Side-chain substitutions in a nanobody against a PilZ domain-containing protein

The target, from a PilZ domain-containing protein of Pseudomonadota: MSKLRISRDSGYADRARKYTVMCEDKALGKIGNGESVEFDVPPGEKEVYLKVDWCRSNKVRINVPTEGTAQLSGGSNLRGPRIMLAIVYVLFKPHDYLWLTAKAD

The starting binder, a 123-residue nanobody: DVQLVESGGGLVQPGGSLRLSCAASGFVYGIIFEGWFRQAPGKEREFIGAILVSSGFLFYAISEKGRFTISRDNSKNTLYLQMNSLRPEDTAVYYCAKFIFSFDGSLELNMYWGQGTLVTVSS

Backbone model:
Amino acid sequence: MSKLRISRDSGYADRARKYTVMCEDKALGKIGNGESVEFDVPPGEKEVYLKVDWCRSNKVRINVPTEGTAQLSGGSNLRGPRIMLAIVYVLFKPHDYLWLTAKAD
Amino acid sequence: DVQLVESGGGLVQPGGSLRLSCAASGFVYGIIFEGWFRQAPGKEREFIGAILVSSGFLFYAISEKGRFTISRDNSKNTLYLQMNSLRPEDTAVYYCAKFIFSFDGSLELNMYWGQGTLVTVSS
Repeated sequence: MSKLRISRDSGYADRARKYTVMCEDKALGKIGNGESVEFDVPPGEKEVYLKVDWCRSNKVRINVPTEGTAQLSGGSNLRGPRIMLAIVYVLFKPHDYLWLTAKAD
Repeated sequence: DVQLVESGGGLVQPGGSLRLSCAASGFVYGIIFEGWFRQAPGKEREFIGAILVSSGFLFYAISEKGRFTISRDNSKNTLYLQMNSLRPEDTAVYYCAKFIFSFDGSLELNMYWGQGTLVTVSS
């Protein structure tokens, strides 16, 4: 069974909000603060990103192996209680509000 | 509960002006920003500008060229968007939004959107 595993970093921001895991522009499910979730997906190359409200992460292309698991890690780019930095991301850089990266094999 | 209602959209000729209103209701606590966004058919939602309600400080999108002005009437709890020198490419659904930031051991953001008002700029 081919799987996509996402780990959401336990972060300072958005502890109450869940992020939507997007794969090929379709929602697979949601991931809460500090959680790891798995999704069954067809094998092959996939474009994955995280979304919250109108904001999202960078998009990552990753190969999901046949009978294997592709792993990614993500979270918010907000560090510490700086509200002005948060508003800059939300208003001016909504596609950089979250981050997502593939884990090395 | 927070509710936002946009009004003032419609059909306008190129070069014309239009003023949009966003009436807000519901009590909120926190650091409050209110703003205008738009979404043209087949495009992503685009930031226009926002106001920090407590101070009146204004933020406009970097691409904004000074044709749009944001103001707020605090006594009516109403946000305005004055649009001048309108062009066909300004045709979109215009949304108001309220962003509330609160801090209780973590930074929390709550975002609220209106239903949108259509602005059509056409001969």

The site has a hydrophobic helical face, including target Ile83, Ile87, Val90, Leu91 and Phe92, which the binder covers with its complementarity-determining regions (CDRs) and framework. CDR3 also meets a more polar target loop, Tyr12 to Arg17, and joins the framework against target Asp53 and Trp54. Numbering is sequential along each chain and follows no antibody scheme.

All structures and binding effects here are computed predictions, not measurements. Each variant is made from, and compared with, the best design so far, called the template.

The substitution p.Phe33Val is expected to improve binding. In CDR1, phenylalanine touches target Ile87, whereas valine touches Leu91 as well. Binder Ala50, Phe59 and Phe101 also gain contacts with the helical face, suggesting that the smaller side chain lets the surfaces settle together. This variant becomes the template.

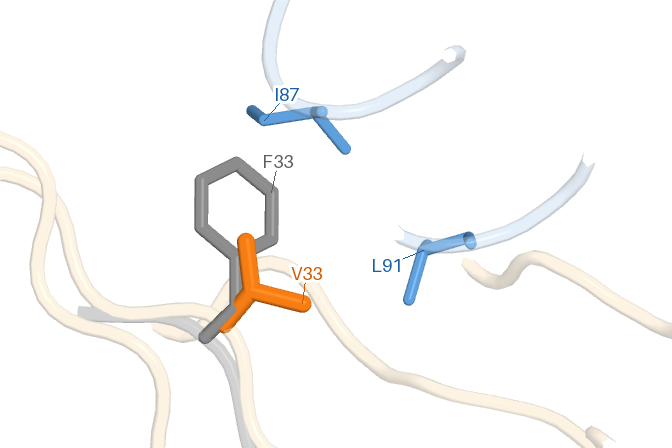
The p.Phe33Val site, with the old side chain in gray, the new one in orange, and target Ile87 and Leu91 in blue. Each close-up shows one of several predicted models, with close polar atoms joined by dashes; some don't hold up in repeat predictions, and the text doesn't count them.

In our computational screen, p.Glu108Gly is predicted to weaken binding greatly. This CDR3 glutamate lies near the like charge of target Asp14, but hydrogen-bonds to the backbone of target Arg15. Glycine only grazes the loop, and binder Leu107 loses its backbone bond to target Asp14. The glutamate's bonding seems to outweigh any repulsion.

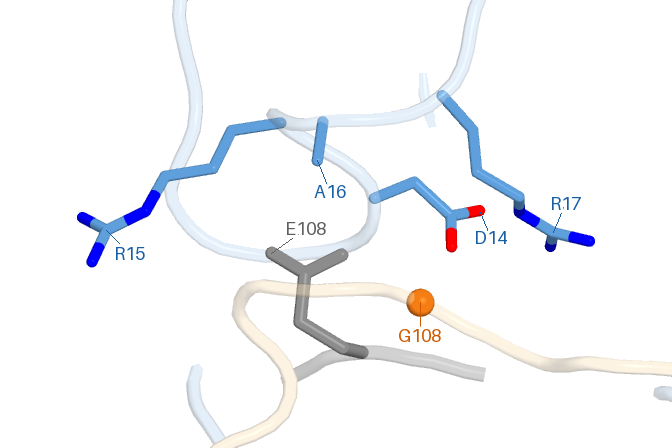
The p.Glu108Gly site with target Asp14, Arg15, Ala16 and Arg17.

With p.Phe103Ile, the binder is modelled as tighter than the template. Phenylalanine at this CDR3 position rests on target Pro81; isoleucine keeps that contact and adds target Ile83. A branched aliphatic side chain may fit this hydrophobic spot better than a flat ring. The substitution is carried forward.

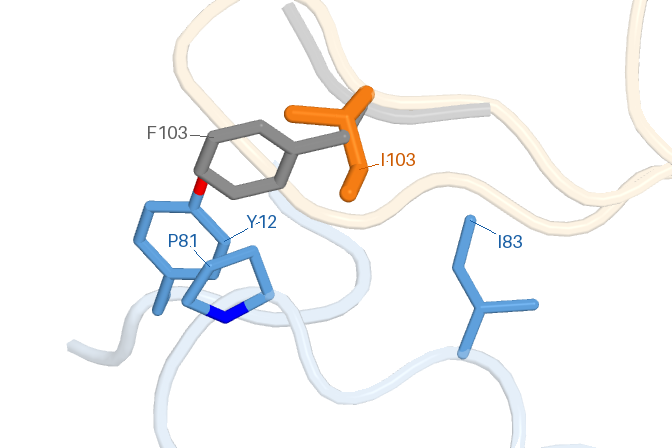
The p.Phe103Ile site with target Tyr12, Pro81 and Ile83.

The combination p.Tyr29Phe/p.Phe101Tyr/p.Leu109Val is expected to weaken binding sharply. Binder residue 29, in CDR1, has no steady contact in either form. In CDR3, Tyr101 loses the phenylalanine's contact with target Val90, and Val109 loses the leucine's packing against target Arg17 and Tyr97. Either loss could matter, but this variant cannot separate them.

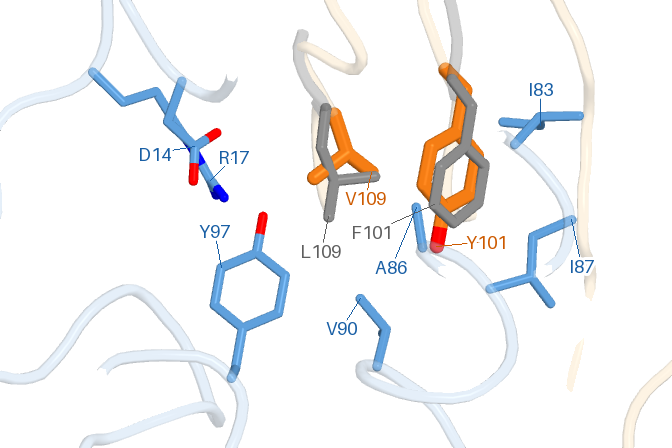
The p.Phe101Tyr/p.Leu109Val sites with target residues including Arg17, Val90 and Tyr97.

On its own, p.Leu109Val is predicted to weaken binding greatly. Valine keeps the backbone hydrogen bond to target Arg17 but, being shorter, no longer lies against that residue or target Tyr97. Binder Ile103 also leaves target Pro81 and Ile83, where binder Leu107 moves in. In this template, a small truncation appears to rearrange CDR3.

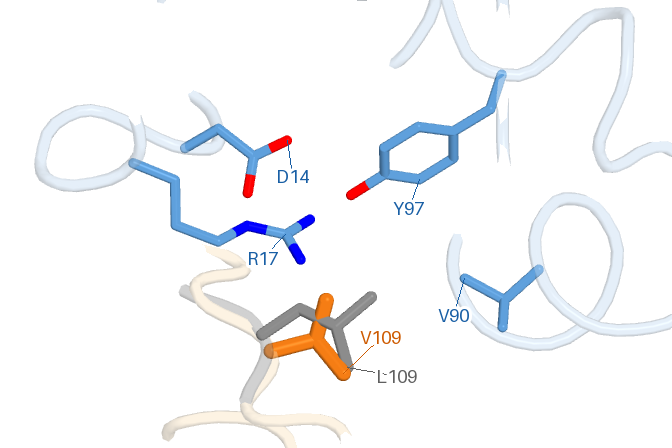
The p.Leu109Val site with target Asp14, Arg17, Val90 and Tyr97.

With p.Leu107His, the binder is modelled as far looser than the template. This CDR3 leucine pairs its backbone with target Tyr12 and Asp14 and nestles against target Tyr12, Ala13 and Leu78. Histidine instead bonds to the backbone of target Gly80 and Arg82, and binder Ile103 loses its packing. New hydrogen bonds apparently do not repay the loss of the original arrangement.

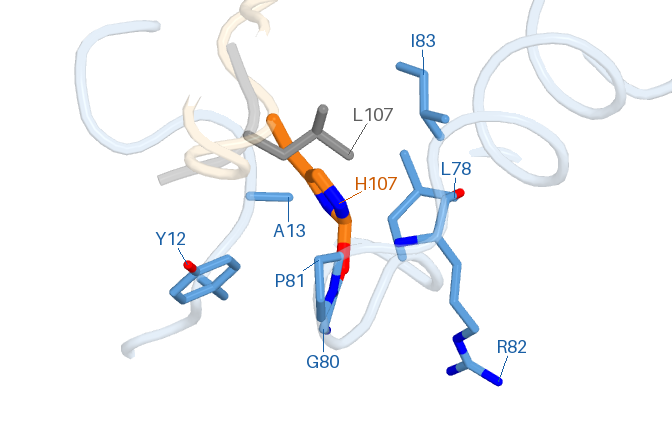
The p.Leu107His site with target residues including Tyr12, Leu78, Gly80 and Arg82.

The substitution p.Ile103Asp is expected to weaken binding severely. Isoleucine covers target Pro81 and Ile83, while aspartate finds no lasting partner, and binder Leu107 loses its backbone bond to target Tyr12. A carboxylate is costly to take out of water, which probably makes it a poor match for this nonpolar patch.

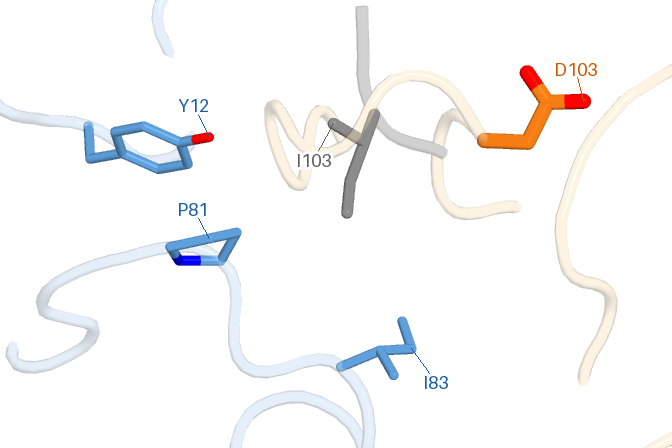
The p.Ile103Asp site with target Tyr12, Pro81 and Ile83.

In the screen, p.Phe101Leu/p.Ile103Met/p.Leu109Gln is predicted to weaken binding greatly. Binder Leu101 retains target Ile83 and Ile87 but loses Ala86 and Val90. Binder Met103 makes no steady contact, and Gln109 only brushes target Arg17. Packing thins at every substituted position, so the cost cannot be assigned to any one.

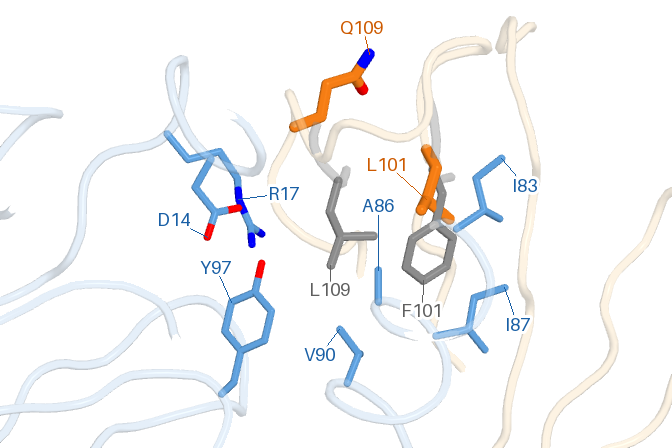
The p.Phe101Leu/p.Leu109Gln sites with target residues including Arg17, Ala86, Val90 and Tyr97.

With p.Gly105Val/p.Leu107Ser/p.Glu108Thr, all in CDR3, predicted binding is much looser than the template's. Binder Val105 picks up target Pro81 and Ile83, but Ser107 scarcely reaches the polar loop. Binder Thr108 leans on target Arg17 without the glutamate's hydrogen bonds. The added packing seems a poor exchange for the lost hold on the loop's backbone.

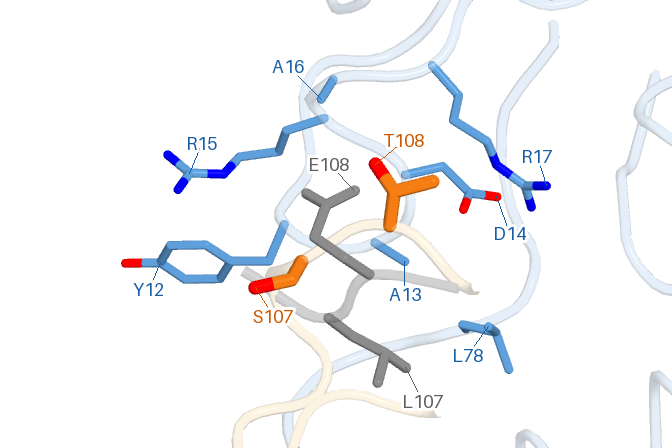
The p.Leu107Ser/p.Glu108Thr sites with target Tyr12 through Arg17 and Leu78.

The substitution p.Gly105Tyr is expected to weaken binding sharply. Glycine makes a backbone hydrogen bond to target Arg15; tyrosine instead bonds to and rests against target Tyr12. These contacts do not explain so large a penalty. One possibility is that CDR3 needs a backbone shape here that glycine adopts most easily.

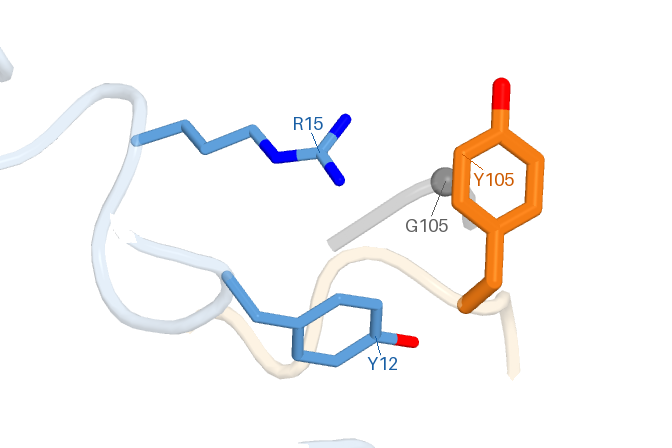
The p.Gly105Tyr site with target Tyr12 and Arg15.

The screen predicts that p.Ile103Gly/p.Leu107Tyr/p.Met111Arg weakens binding greatly. In the template, binder Ile103 meets target Pro81 and Ile83, binder Leu107 holds the polar loop, and Met111, also in CDR3, lies against target Asp53, Trp54 and Val90. The variant cannot be placed reliably on the target, so its contacts, and each substitution's part in the result, are unknown.

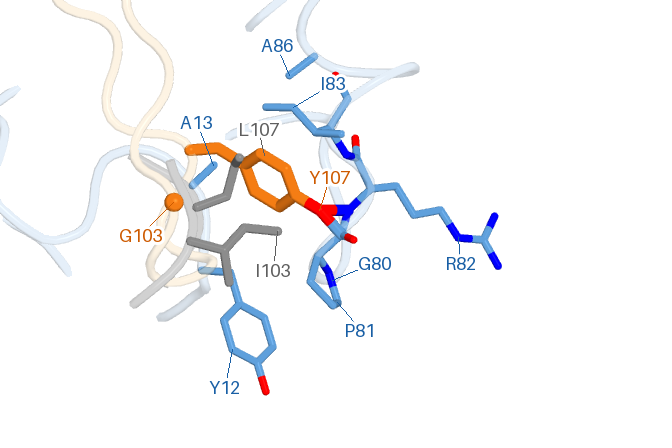
The p.Ile103Gly/p.Leu107Tyr sites with target residues including Tyr12, Pro81 and Ile83.

With p.Glu108Ser, the binder is modelled as far looser than the template. Glutamate bonds to the backbone of target Arg15 and Ala16, whereas serine holds no steady contact. Binder Val33, Phe101 and Ile103 lose some packing too. Serine can form hydrogen bonds, but presumably lacks the reach and charge suited to this loop.

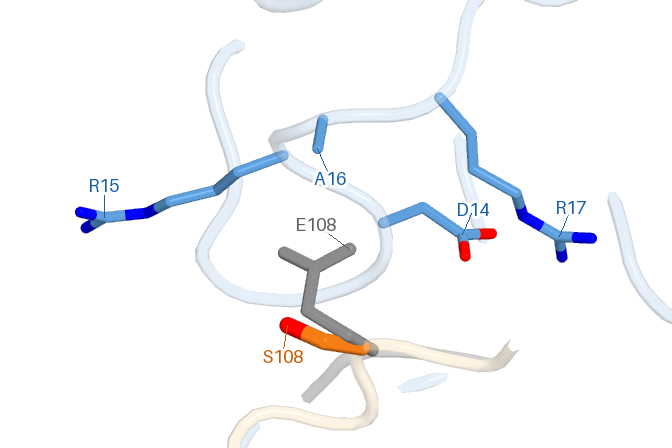
The p.Glu108Ser site with target Asp14, Arg15, Ala16 and Arg17.

The combination p.Ile31Val/p.Phe59Thr/p.Phe99Tyr is expected to weaken binding severely. In the template, CDR1 Ile31 touches target Ile83, CDR2 Phe59 covers target Ile87, Leu91 and Phe92, and CDR3 Phe99 meets target Val90 and Leu91. No trustworthy bound arrangement emerges for the variant. Smaller or more polar side chains may suit this face poorly, but there are no contacts to confirm it.

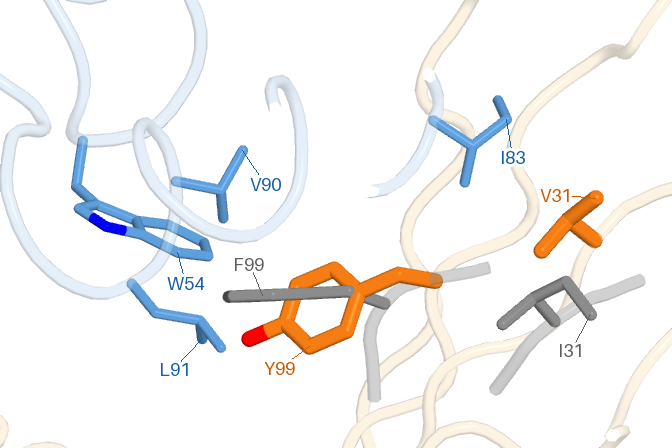
The p.Ile31Val/p.Phe99Tyr sites with target Trp54, Ile83, Val90 and Leu91.

In the screen, p.Phe59Trp is predicted to leave binding about unchanged. Tryptophan covers target Ile87, Leu91 and Phe92, just as phenylalanine does. The position seems to have room for a larger aromatic ring without profiting from it, and the template keeps phenylalanine.

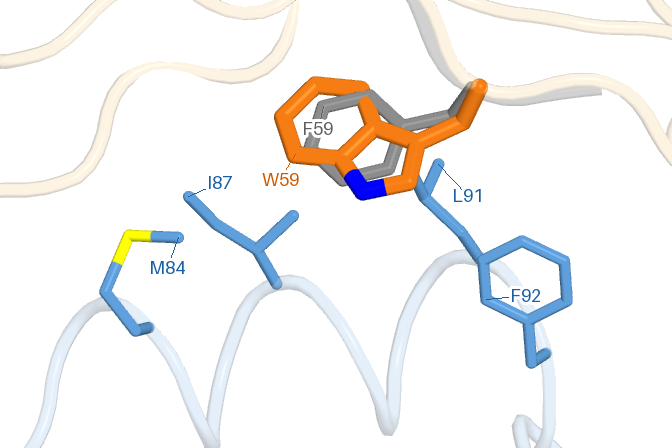
The p.Phe59Trp site with target Met84, Ile87, Leu91 and Phe92.

With p.Phe57Gln/p.Phe99Ile/p.Leu109Val, the binder is modelled as tighter than the template. In CDR2, Gln57 grazes target Met84, where phenylalanine had no steady contact. Binder Ile99 keeps target Val90 but gives up Leu91, and binder Val109 keeps only its backbone bond to target Arg17. Framework Phe47 gains target Trp54.

These contacts do not clearly explain the gain. Since p.Leu109Val alone is strongly unfavorable in the same template, one or both companions apparently offset its cost or alter its effect. All three substitutions are carried forward.

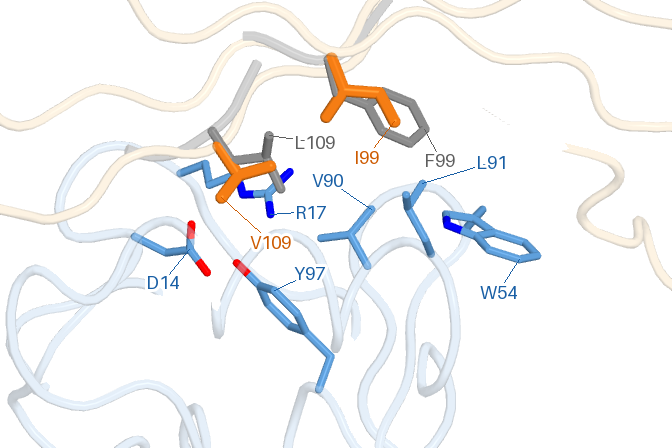
The p.Phe99Ile/p.Leu109Val sites with target residues including Arg17, Trp54, Val90 and Leu91.

The substitution p.Ser106Met is expected to weaken binding. This CDR3 serine touches target Arg15, and methionine adds target Tyr12. Nearby, binder Leu107 regains target Ala13, while binder Glu108 loses its packing against target Ala16. The contacts give no clear cause, and they show that touching more of the target need not help.

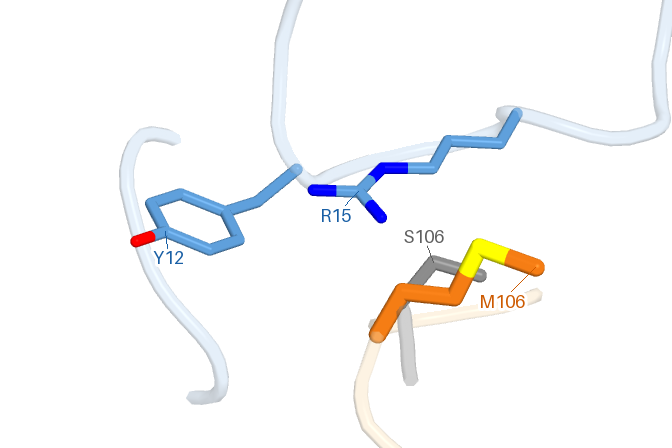
The p.Ser106Met site with target Tyr12 and Arg15.

The screen predicts that p.Ile103Gly/p.Glu108Asp/p.Val109Thr weakens binding greatly. Glycine gives up target Pro81 and Ile83. The shorter aspartate bonds to the backbone of target Asp14 and Arg15 instead of Arg15 and Ala16, while threonine keeps the backbone bond to target Arg17. Binder Leu107 loses its backbone pairing with the loop. Lost packing and shifted bonding may both contribute.

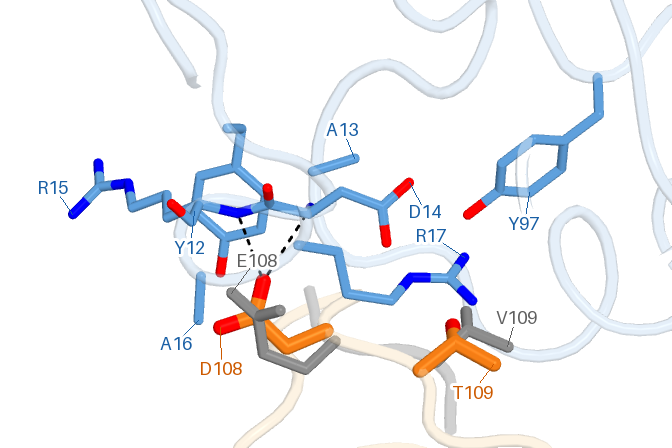
The p.Glu108Asp/p.Val109Thr sites with target Tyr12 through Arg17 and Tyr97.

The best design overall carries p.Phe33Val/p.Phe57Gln/p.Phe99Ile/p.Phe103Ile/p.Leu109Val. It is predicted to bind far better than the starting binder, and its interface is modelled with confidence.

Its sequence: DVQLVESGGGLVQPGGSLRLSCAASGFVYGIIVEGWFRQAPGKEREFIGAILVSSGQLFYAISEKGRFTISRDNSKNTLYLQMNSLRPEDTAVYYCAKIIFSIDGSLEVNMYWGQGTLVTVSS

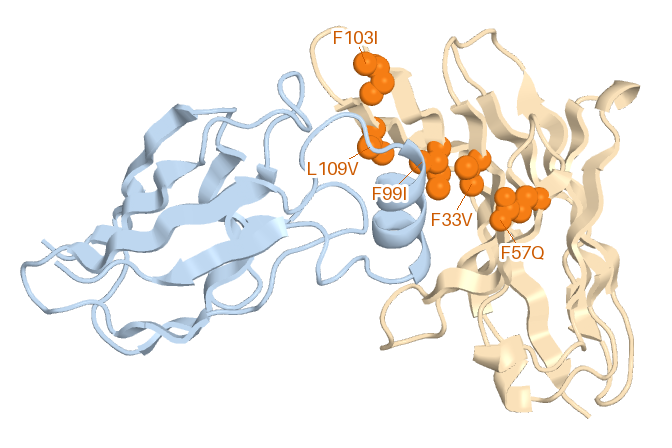
The whole final complex, with the target in pale blue, the binder in pale orange, and side chains that differ from the start as orange spheres.

Against the target's helical face and neighboring Pro81, the predictions favor a fitted hydrophobic surface made by binder Ile31, Val33, Phe47, Ala50, Phe59, Ile99, Phe101 and Ile103. Branched aliphatic side chains do better than phenylalanine at 33 and 103, while 59 accepts phenylalanine or tryptophan. Binder Phe37, Phe47, Met111 and Trp113 surround target Trp54, and binder Glu44 and Trp113 hydrogen-bond to target His95 and Asp53 respectively, although no variant tests these positions singly.

Along the polar loop, the predictions favor hydrogen bonds to the target's backbone, with leucine at binder position 107 and glutamate at 108, despite the nearby target Asp14. Beside them they favor small residues, glycine at 105 and serine at 106. They disfavor aspartate at 103, bulk at 105 or 106, histidine at 107 and a shortened side chain at 108. Valine at 109 is favored only in the company of binder Gln57 and Ile99, so those substitutions are best treated as a set.